Target, an archaeal UBC core domain-containing protein: MSEKEIKRWQRSVTDEIIQEFSEKWIQVHPKHYAWKDRVKLEIEKILKYVNYLKQIQTRPWFRLFPEKNSRYNYLVWSGNLIVPERPEIDFEIKVLLTSEYPKVCPRCFAEESIVDYCGKIFLKNIWKQDGKKYVMICHEHMSNTRAWNERLSIAHFFIRQVWVWWAAQQNIIIQEFDKKQ

Starting nanobody: QVQLVESGGGSVQAGGSLRLSCAASGSTSDDIFYGWFRQAPGKEREGVAALWRATGSTYYANSVKGRFTVSLDNAKNTVYLQMNSLKPEDTALYYCAAFDLNDSVTNIPDVFEYWGQGTQVTVSA

Backbone model:
């Protein structure tokens, strides 16, 4: 994200959004701890990492926002994966938190069109929203059971697992994008 | 708490090499992020390179890509900045910095909570 995009993201994360998402969290996770504090922690960890990237003069490689009006019995975050060297190349993503989160790791899905650009990455499981298809990404990295524990956050998931997969795709994605221009 | 001590600075002719070291003590977290920063007189501090302990992922400023390499020796808990093909514009006070993603968030715009005192690098023409 550019500095302008980071400021927009920060302004869009209001107490109202935190409250609405936290109320959805309670509906999905009726047994668990302070919902408002957990949502705030998730947002703050993501912001901390995004500001880290800005401070080392690196372009952000993702955007994430909690969905206000999810129609699913899951908590959903929407966003994009972005090619830092070619920010016009991006793919829509969804991050799903099941009722067992944070005991189980998040699941990340990318818009189906990403399969036309990825080389050797195995894409599994299709999720559908509003007539669009999304394919699960990062599956190989998530199968390592020692990679996740319940003290980790969405930010940790992105940094530890999604980034590893995403970074491996950069050259292939750029090449395939340029072929299709 | 994390304490950082830089060493390895000095004077070198253009085209030369230097290796900076940053000895870290205190933290054992896998989610600690290290950064190298530099500040020339009269200029703002700028990021040079970064490394994430958990995966070894690295980042570099465009002005140093291909010339500088950041690395970590986990056994010594020491972060290195190998600087090759040095130019006069690389002259600056170099700082090691760190933050731990697991720590409580206290200042989001400036996330690096731990800083060394700096080590001077001077590159003569």
């Amino acid at each position: 994200m550019s500095e302008k995009e980071i400021k927009r993201w920060q302004r869009s994360v209001t107490d109202e959004i935190i409250q609405e998402f936290s109320e959805k969290w309670i509906q999905v996770h009726p047994k668990h701890y302070a919902w408002k504090d957990r949502v705030k922690l998730e947002i703050e960890k993501i912001l901390k990492y995004v500001n880290y990237l800005k401070q080392i003069q690196t372009r952000p490689w993702f955007r994430l926002f909690p969905e206000k009006n999810s129609r699913y019995n899951y908590l959903v975050w929407s966003g994009n994966l972005i090619v830092p060297e070619r920010p016009e190349i991006d793919f829509e993503i969804k991050v799903l938190l099941t009722s067992e989160y944070p005991k189980v790791c998040p699941r990340c899905f990318a818009e189906e069109s990403i399969v036309d650009y990825c080389g050797k990455i195995f894409l599994k499981n299709i999720w559908k929203q509003d007539g669009k298809k999304y394919v699960m990404i990062c599956h190989e990295h998530m199968s390592n059971t020692r990679a996740w524990n319940e003290r980790l956050s969405i930010a940790h998931f992105f940094i530890r697992q999604v980034w590893v997969w995403w970074a491996a795709q950069q050259n292939i994605i750029i090449q395939e994008f340029d072929k299709k221009q | 708490q994390v304490q950082l001590v830089e060493s390895g600075g000095g004077s070198v002719q253009a085209g030369g090499s230097l290796r900076l070291s940053c000895a870290a003590s205190g933290s054992t977290s896998d989610d600690i992020f290290y950064g190298w920063f530099r500040q020339a007189p009269g200029k703002e501090r700028e990021g040079v390179a970064a490394l994430w302990r958990a995966t070894g992922s690295t980042y570099y400023a465009n002005s140093v890509k291909g010339r500088f390499t950041v690395s970590l020796d986990n056994a010594k808990n020491t972060v290195y900045l190998q600087m090759n093909s040095l130019k006069p514009e690389d002259t600056a006070l170099y700082y090691c910095a760190a933050f731990d993603l697991n720590d409580s968030v206290t200042n989001i715009p400036d996330v690096f909570e731990y800083w060394g005192q700096g080590t001077q690098v001077t590159v003569s023409a």

The site lay mainly on two helical stretches of the target, E44 to I56 and A155 to V164, with adjoining loops. The nanobody's CDR3 ran along the first, while CDR1 and CDR2 reached across to the second. Numbering is sequential along each chain, with no antibody scheme, and all changes were made in the binder. Every structure and every verdict on binding was computed, not measured.

With A54V in CDR2, the predicted association with the target seemed to hold. Alanine had made no lasting contact, whereas valine reached target R160. Meanwhile binder W52 traded that arginine for target Y49 and W163, so contacts may simply have been redistributed. The starting design remained the running best.

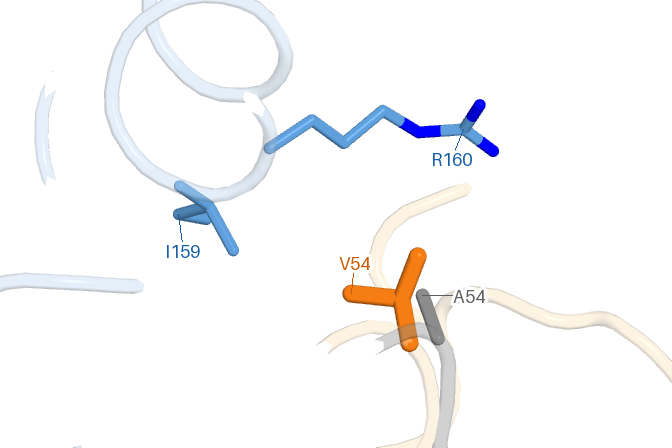
A54V beside target I159 and R160, with the old side chain gray, the new one orange and target residues blue. Each close-up shows one of several predicted models, with close polar atoms joined by dashes; the text counts only contacts that most of the models share.

The mutant D31F/N102Y was predicted to be a far weaker binder than the running best. In CDR1, D31 had formed a salt bridge with target R160 and rested against H156. In CDR3, N102 had hydrogen-bonded to target H156 and, through backbone, K45. The mutant could not be placed reliably. Aromatic rings may have crowded this polar patch, but either change could have been responsible.

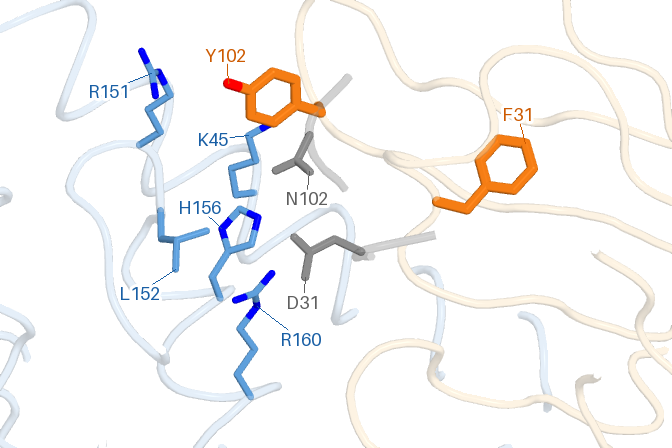
D31F/N102Y laid onto the earlier pose, near target K45, H156 and R160.

Predicted affinity was maintained after F99W/I108M, both in CDR3. Tryptophan kept the phenylalanine's contacts with target K48 and Y52 and added Y49. Methionine gave up the isoleucine's contacts with target E44 and L47 and its backbone hydrogen bond to N51. Gains and losses may have cancelled, and the pair was not kept.

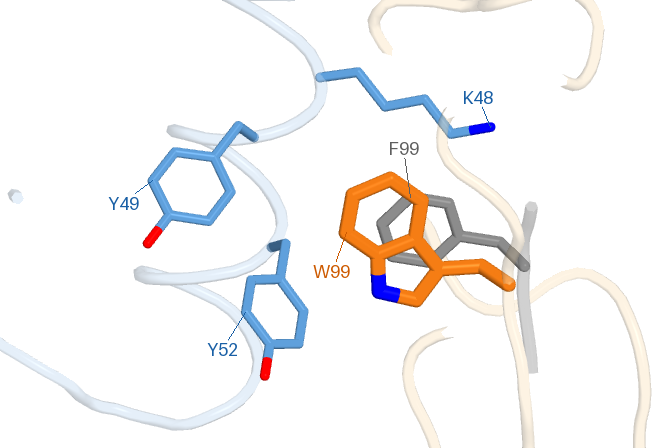
F99W among target K48, Y49 and Y52.

For P109V in CDR3, computed affinity was higher than for the running best. Proline had only grazed target N51 and Q55. With valine, a backbone hydrogen bond to Q55 appeared, and binder E113 gained a salt bridge with target K48. Proline restricts the backbone and lacks an amide hydrogen, so replacing it may have let the loop settle differently. This mutant became the running best.

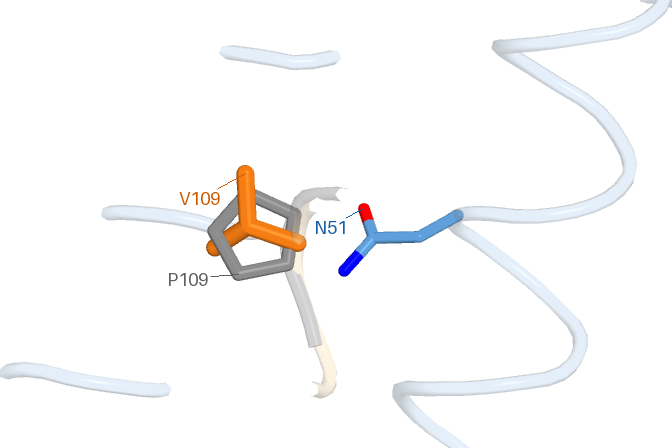
P109V next to target N51.

Against the target, the CDR3 mutant F112L was predicted to perform far worse than the running best. Phenylalanine had lain against target Y52 and I56, and with leucine no dependable complex emerged. Since leucine is also hydrophobic, the ring's size or flat shape probably mattered, either at the interface or in supporting the loop.

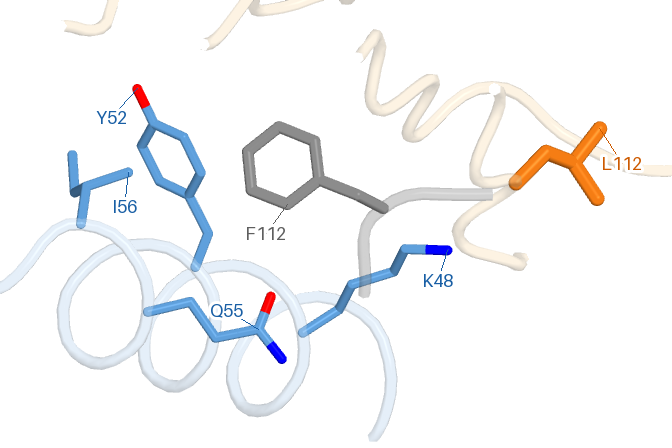
F112L laid onto the earlier pose, with target K48, Y52, Q55 and I56.

With F99V/N102D, the modelled association deteriorated sharply. Binder F99 had covered target K48 and Y52, and N102 had hydrogen-bonded to target H156. The mutant's placement was too uncertain to read new contacts. Valine offers less surface than a ring, and aspartate replaces a hydrogen-bond donor with a charge, but the two effects could not be separated.

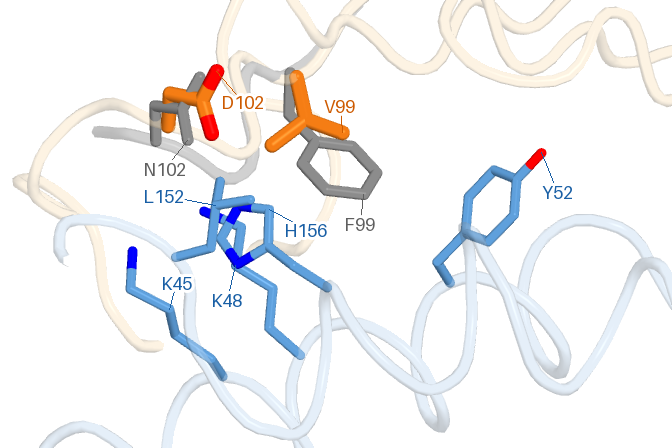
F99V/N102D laid onto the earlier pose, near target K48, Y52 and H156.

The mutant D31N/V109Q was a weaker predicted binder than the running best. Asparagine stayed against target H156 but reduced the R160 salt bridge to a hydrogen bond. Glutamine retained the backbone bond to target Q55. The lost charge was one possible cause, though this pair alone could not establish it.

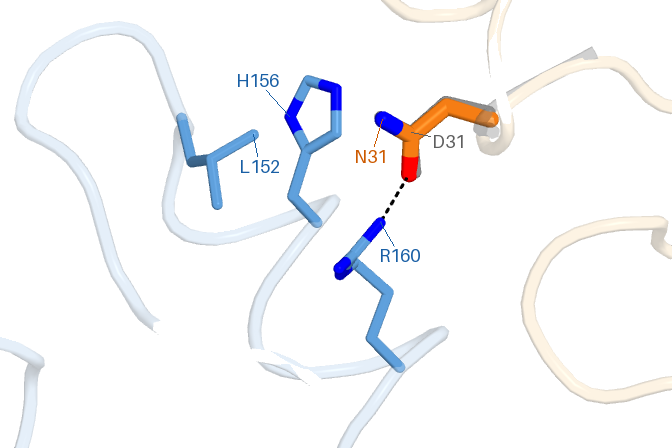
D31N with target L152, H156 and R160.

Predicted affinity increased following W52V/E113D. In CDR2, tryptophan had leaned on target I159 and R160, while the smaller valine met target Y52 instead. In CDR3, aspartate preserved the salt bridge to target K48. Elsewhere, binder G47 and V111 gained backbone hydrogen bonds to target Q57 and K48, respectively, and binder Y59 reached target L53. Shorter side chains may have allowed closer seating, although neither change was tested alone. Both entered the running best.

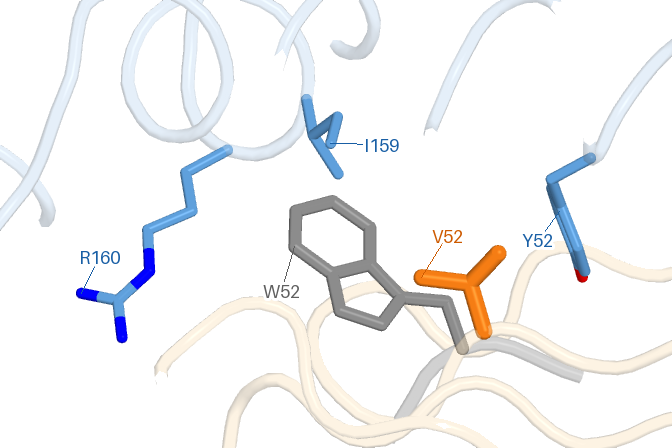
W52V with target Y52, I159 and R160.

For I108V, computed affinity was similar to that of the running best. Valine kept the contact with target L47 and the backbone bond to N51, and touched target E44 in place of Q10. The extra carbon of isoleucine appeared dispensable, but with no gain the change was not adopted.

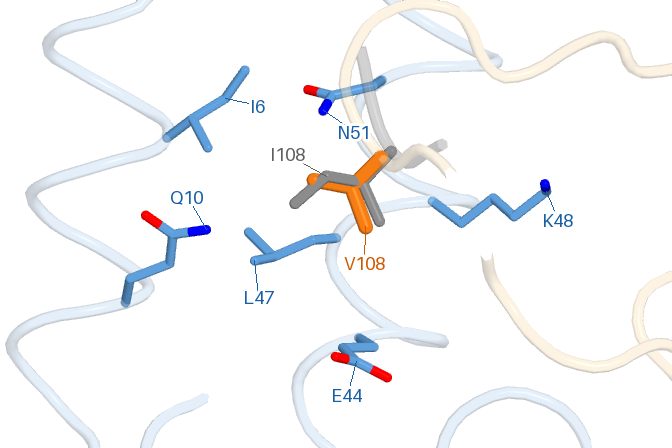
I108V among target Q10, E44, L47 and N51.

The CDR2 mutant L51Y performed on par with the running best in the prediction. Both side chains only brushed target Y52, so the ring apparently found nothing new to engage. Leucine stayed.

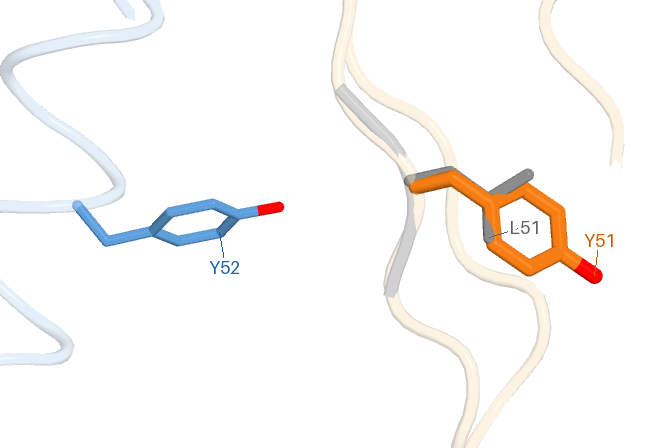
L51Y beside target Y52.

With V109E/V111P in CDR3, the predicted association seemed unchanged. Glutamate lost the backbone hydrogen bond to target Q55. Proline preserved the valine's backbone bond to target K48 and its contacts with K48, N51 and Y52, and added Q55. Either the lost bond mattered little or proline compensated for it. Neither change was kept.

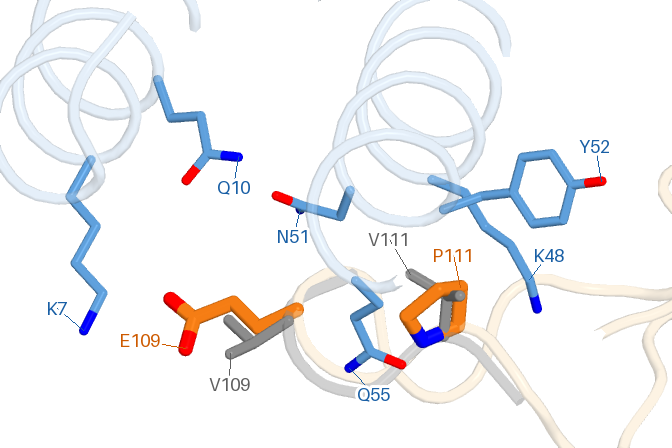
V109E/V111P near target K48, N51, Y52 and Q55.

The single mutant D31N was a predicted binder comparable to the running best, and was set aside. Again a hydrogen bond replaced the salt bridge to target R160, and the H156 contact persisted. The charge thus seemed optional. This shifted suspicion for the earlier D31N/V109Q decline toward the glutamine, although the background had since changed and its contacts offered no explanation.

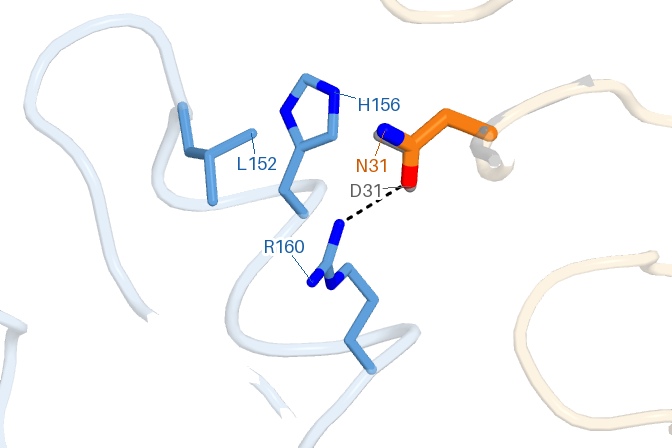
D31N alone, with target L152, H156 and R160.

Computed affinity was maintained following D110F in CDR3. Both residues merely skimmed target Q55. Tolerance of such different chemistries suggested that this side chain contributed little to the interface, and aspartate was retained.

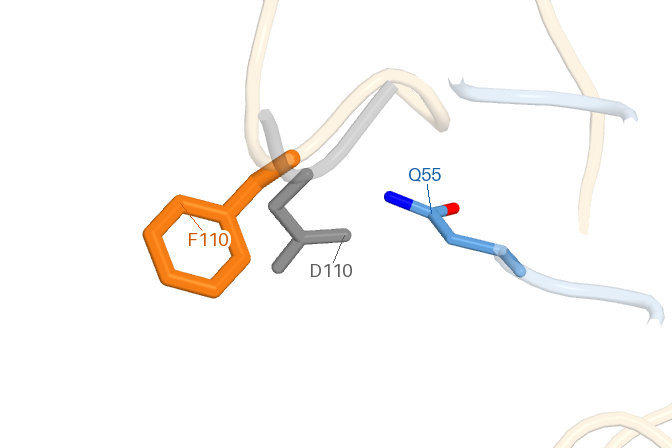
D110F beside target Q55.

For S57A/N107S, predicted affinity was higher than for the running best. In CDR2, serine's hydrogen bond to target W163 gave way to a nonpolar contact from alanine, and binder T55 joined it on that ring. Binder L51 gained a backbone bond to target Y52, and framework F37 reached target Q55. In CDR3, position 107 stayed marginal to target K48. The contacts pointed toward S57A, since a methyl group suits an indole face, but it was never isolated. The pair became the running best.

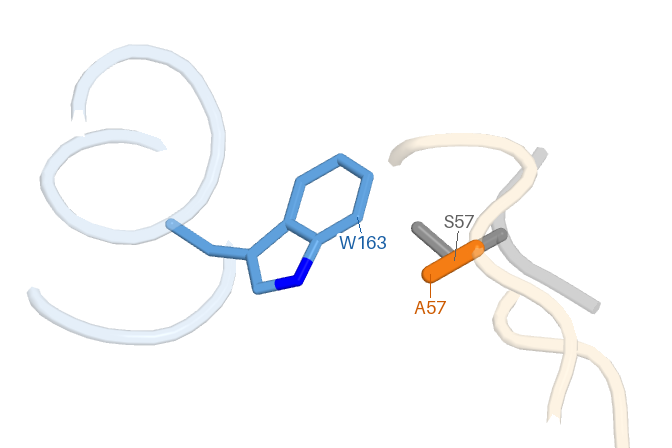
S57A against target W163.

The mutant Y34K/V111A was predicted to perform far worse than the running best. In CDR1, lysine lost the backbone hydrogen bond that tyrosine had made to target Y52. Alanine at 111 had backbone bonds to target K48 and Q55, but of the valine's packing against K48, N51, Y52 and Q55, only Y52 remained. Binder G47 and L51 also lost their backbone bonds to the target. The fit seemed to have loosened broadly, through either change or both.

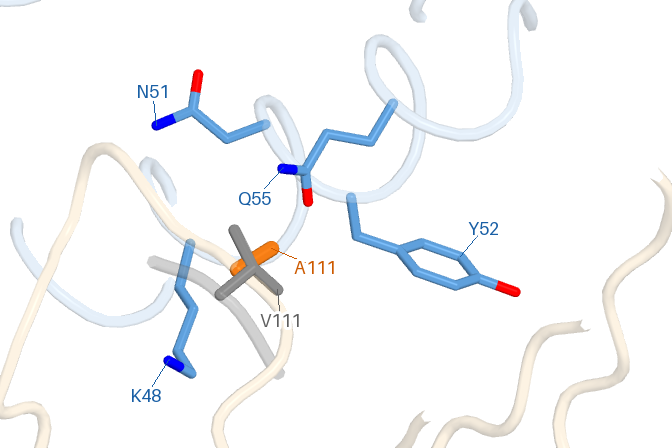
V111A with target K48, N51, Y52 and Q55.

With I108V/V111P, the modelled association held steady. Valine reproduced the isoleucine's contacts with target E44, L47 and N51, and proline reproduced the valine's with target K48, N51, Y52 and Q55. Similar nonpolar bulk apparently sufficed at both positions, and the running best stood.

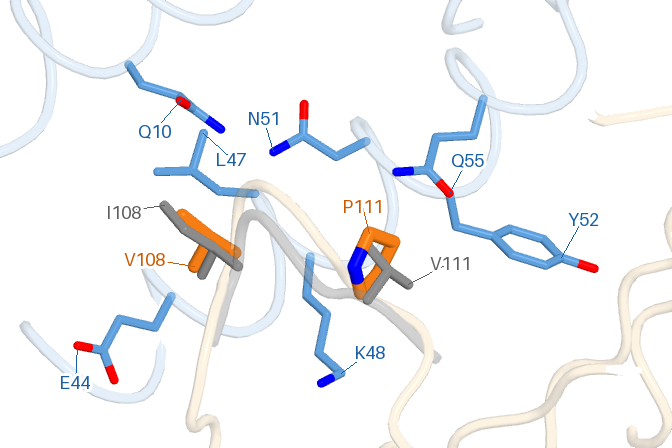
I108V/V111P along target E44, L47, K48, N51, Y52 and Q55.

The best design overall carried W52V/S57A/N107S/P109V/E113D. It was predicted to bind far better than the start, with a confidently modelled interface.

Final nanobody: QVQLVESGGGSVQAGGSLRLSCAASGSTSDDIFYGWFRQAPGKEREGVAALVRATGATYYANSVKGRFTVSLDNAKNTVYLQMNSLKPEDTALYYCAAFDLNDSVTSIVDVFDYWGQGTQVTVSA

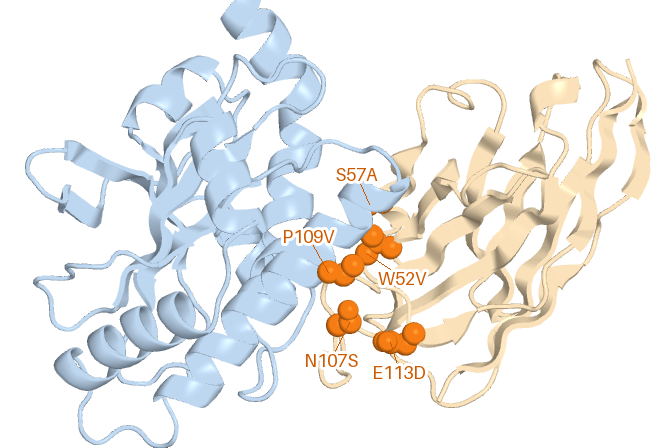
The final complex, with the target pale blue, the binder pale orange and side chains that differ from the start as orange spheres.

The predictions favored a binder that surrounded target Y52 and its helix with nonpolar side chains: aromatic rings at binder 33, 99 and 112, and compact ones such as valine or proline at 111 and isoleucine or valine at 108. Valine was preferred to proline at 109. In CDR2, they favored small residues, V52 by target Y52 and A57 on target W163, though each arrived with a partner change. Polar contacts completed the interface, with binder D113 on target K48, N102 on target H156, and aspartate or asparagine at 31 on target R160.

The clearest thing to avoid was leucine in place of F112. The pairs D31F/N102Y, F99V/N102D, Y34K/V111A and, less severely, D31N/V109Q were also disfavored, while extra bulk at binder 51, 54 or 110 brought no predicted benefit.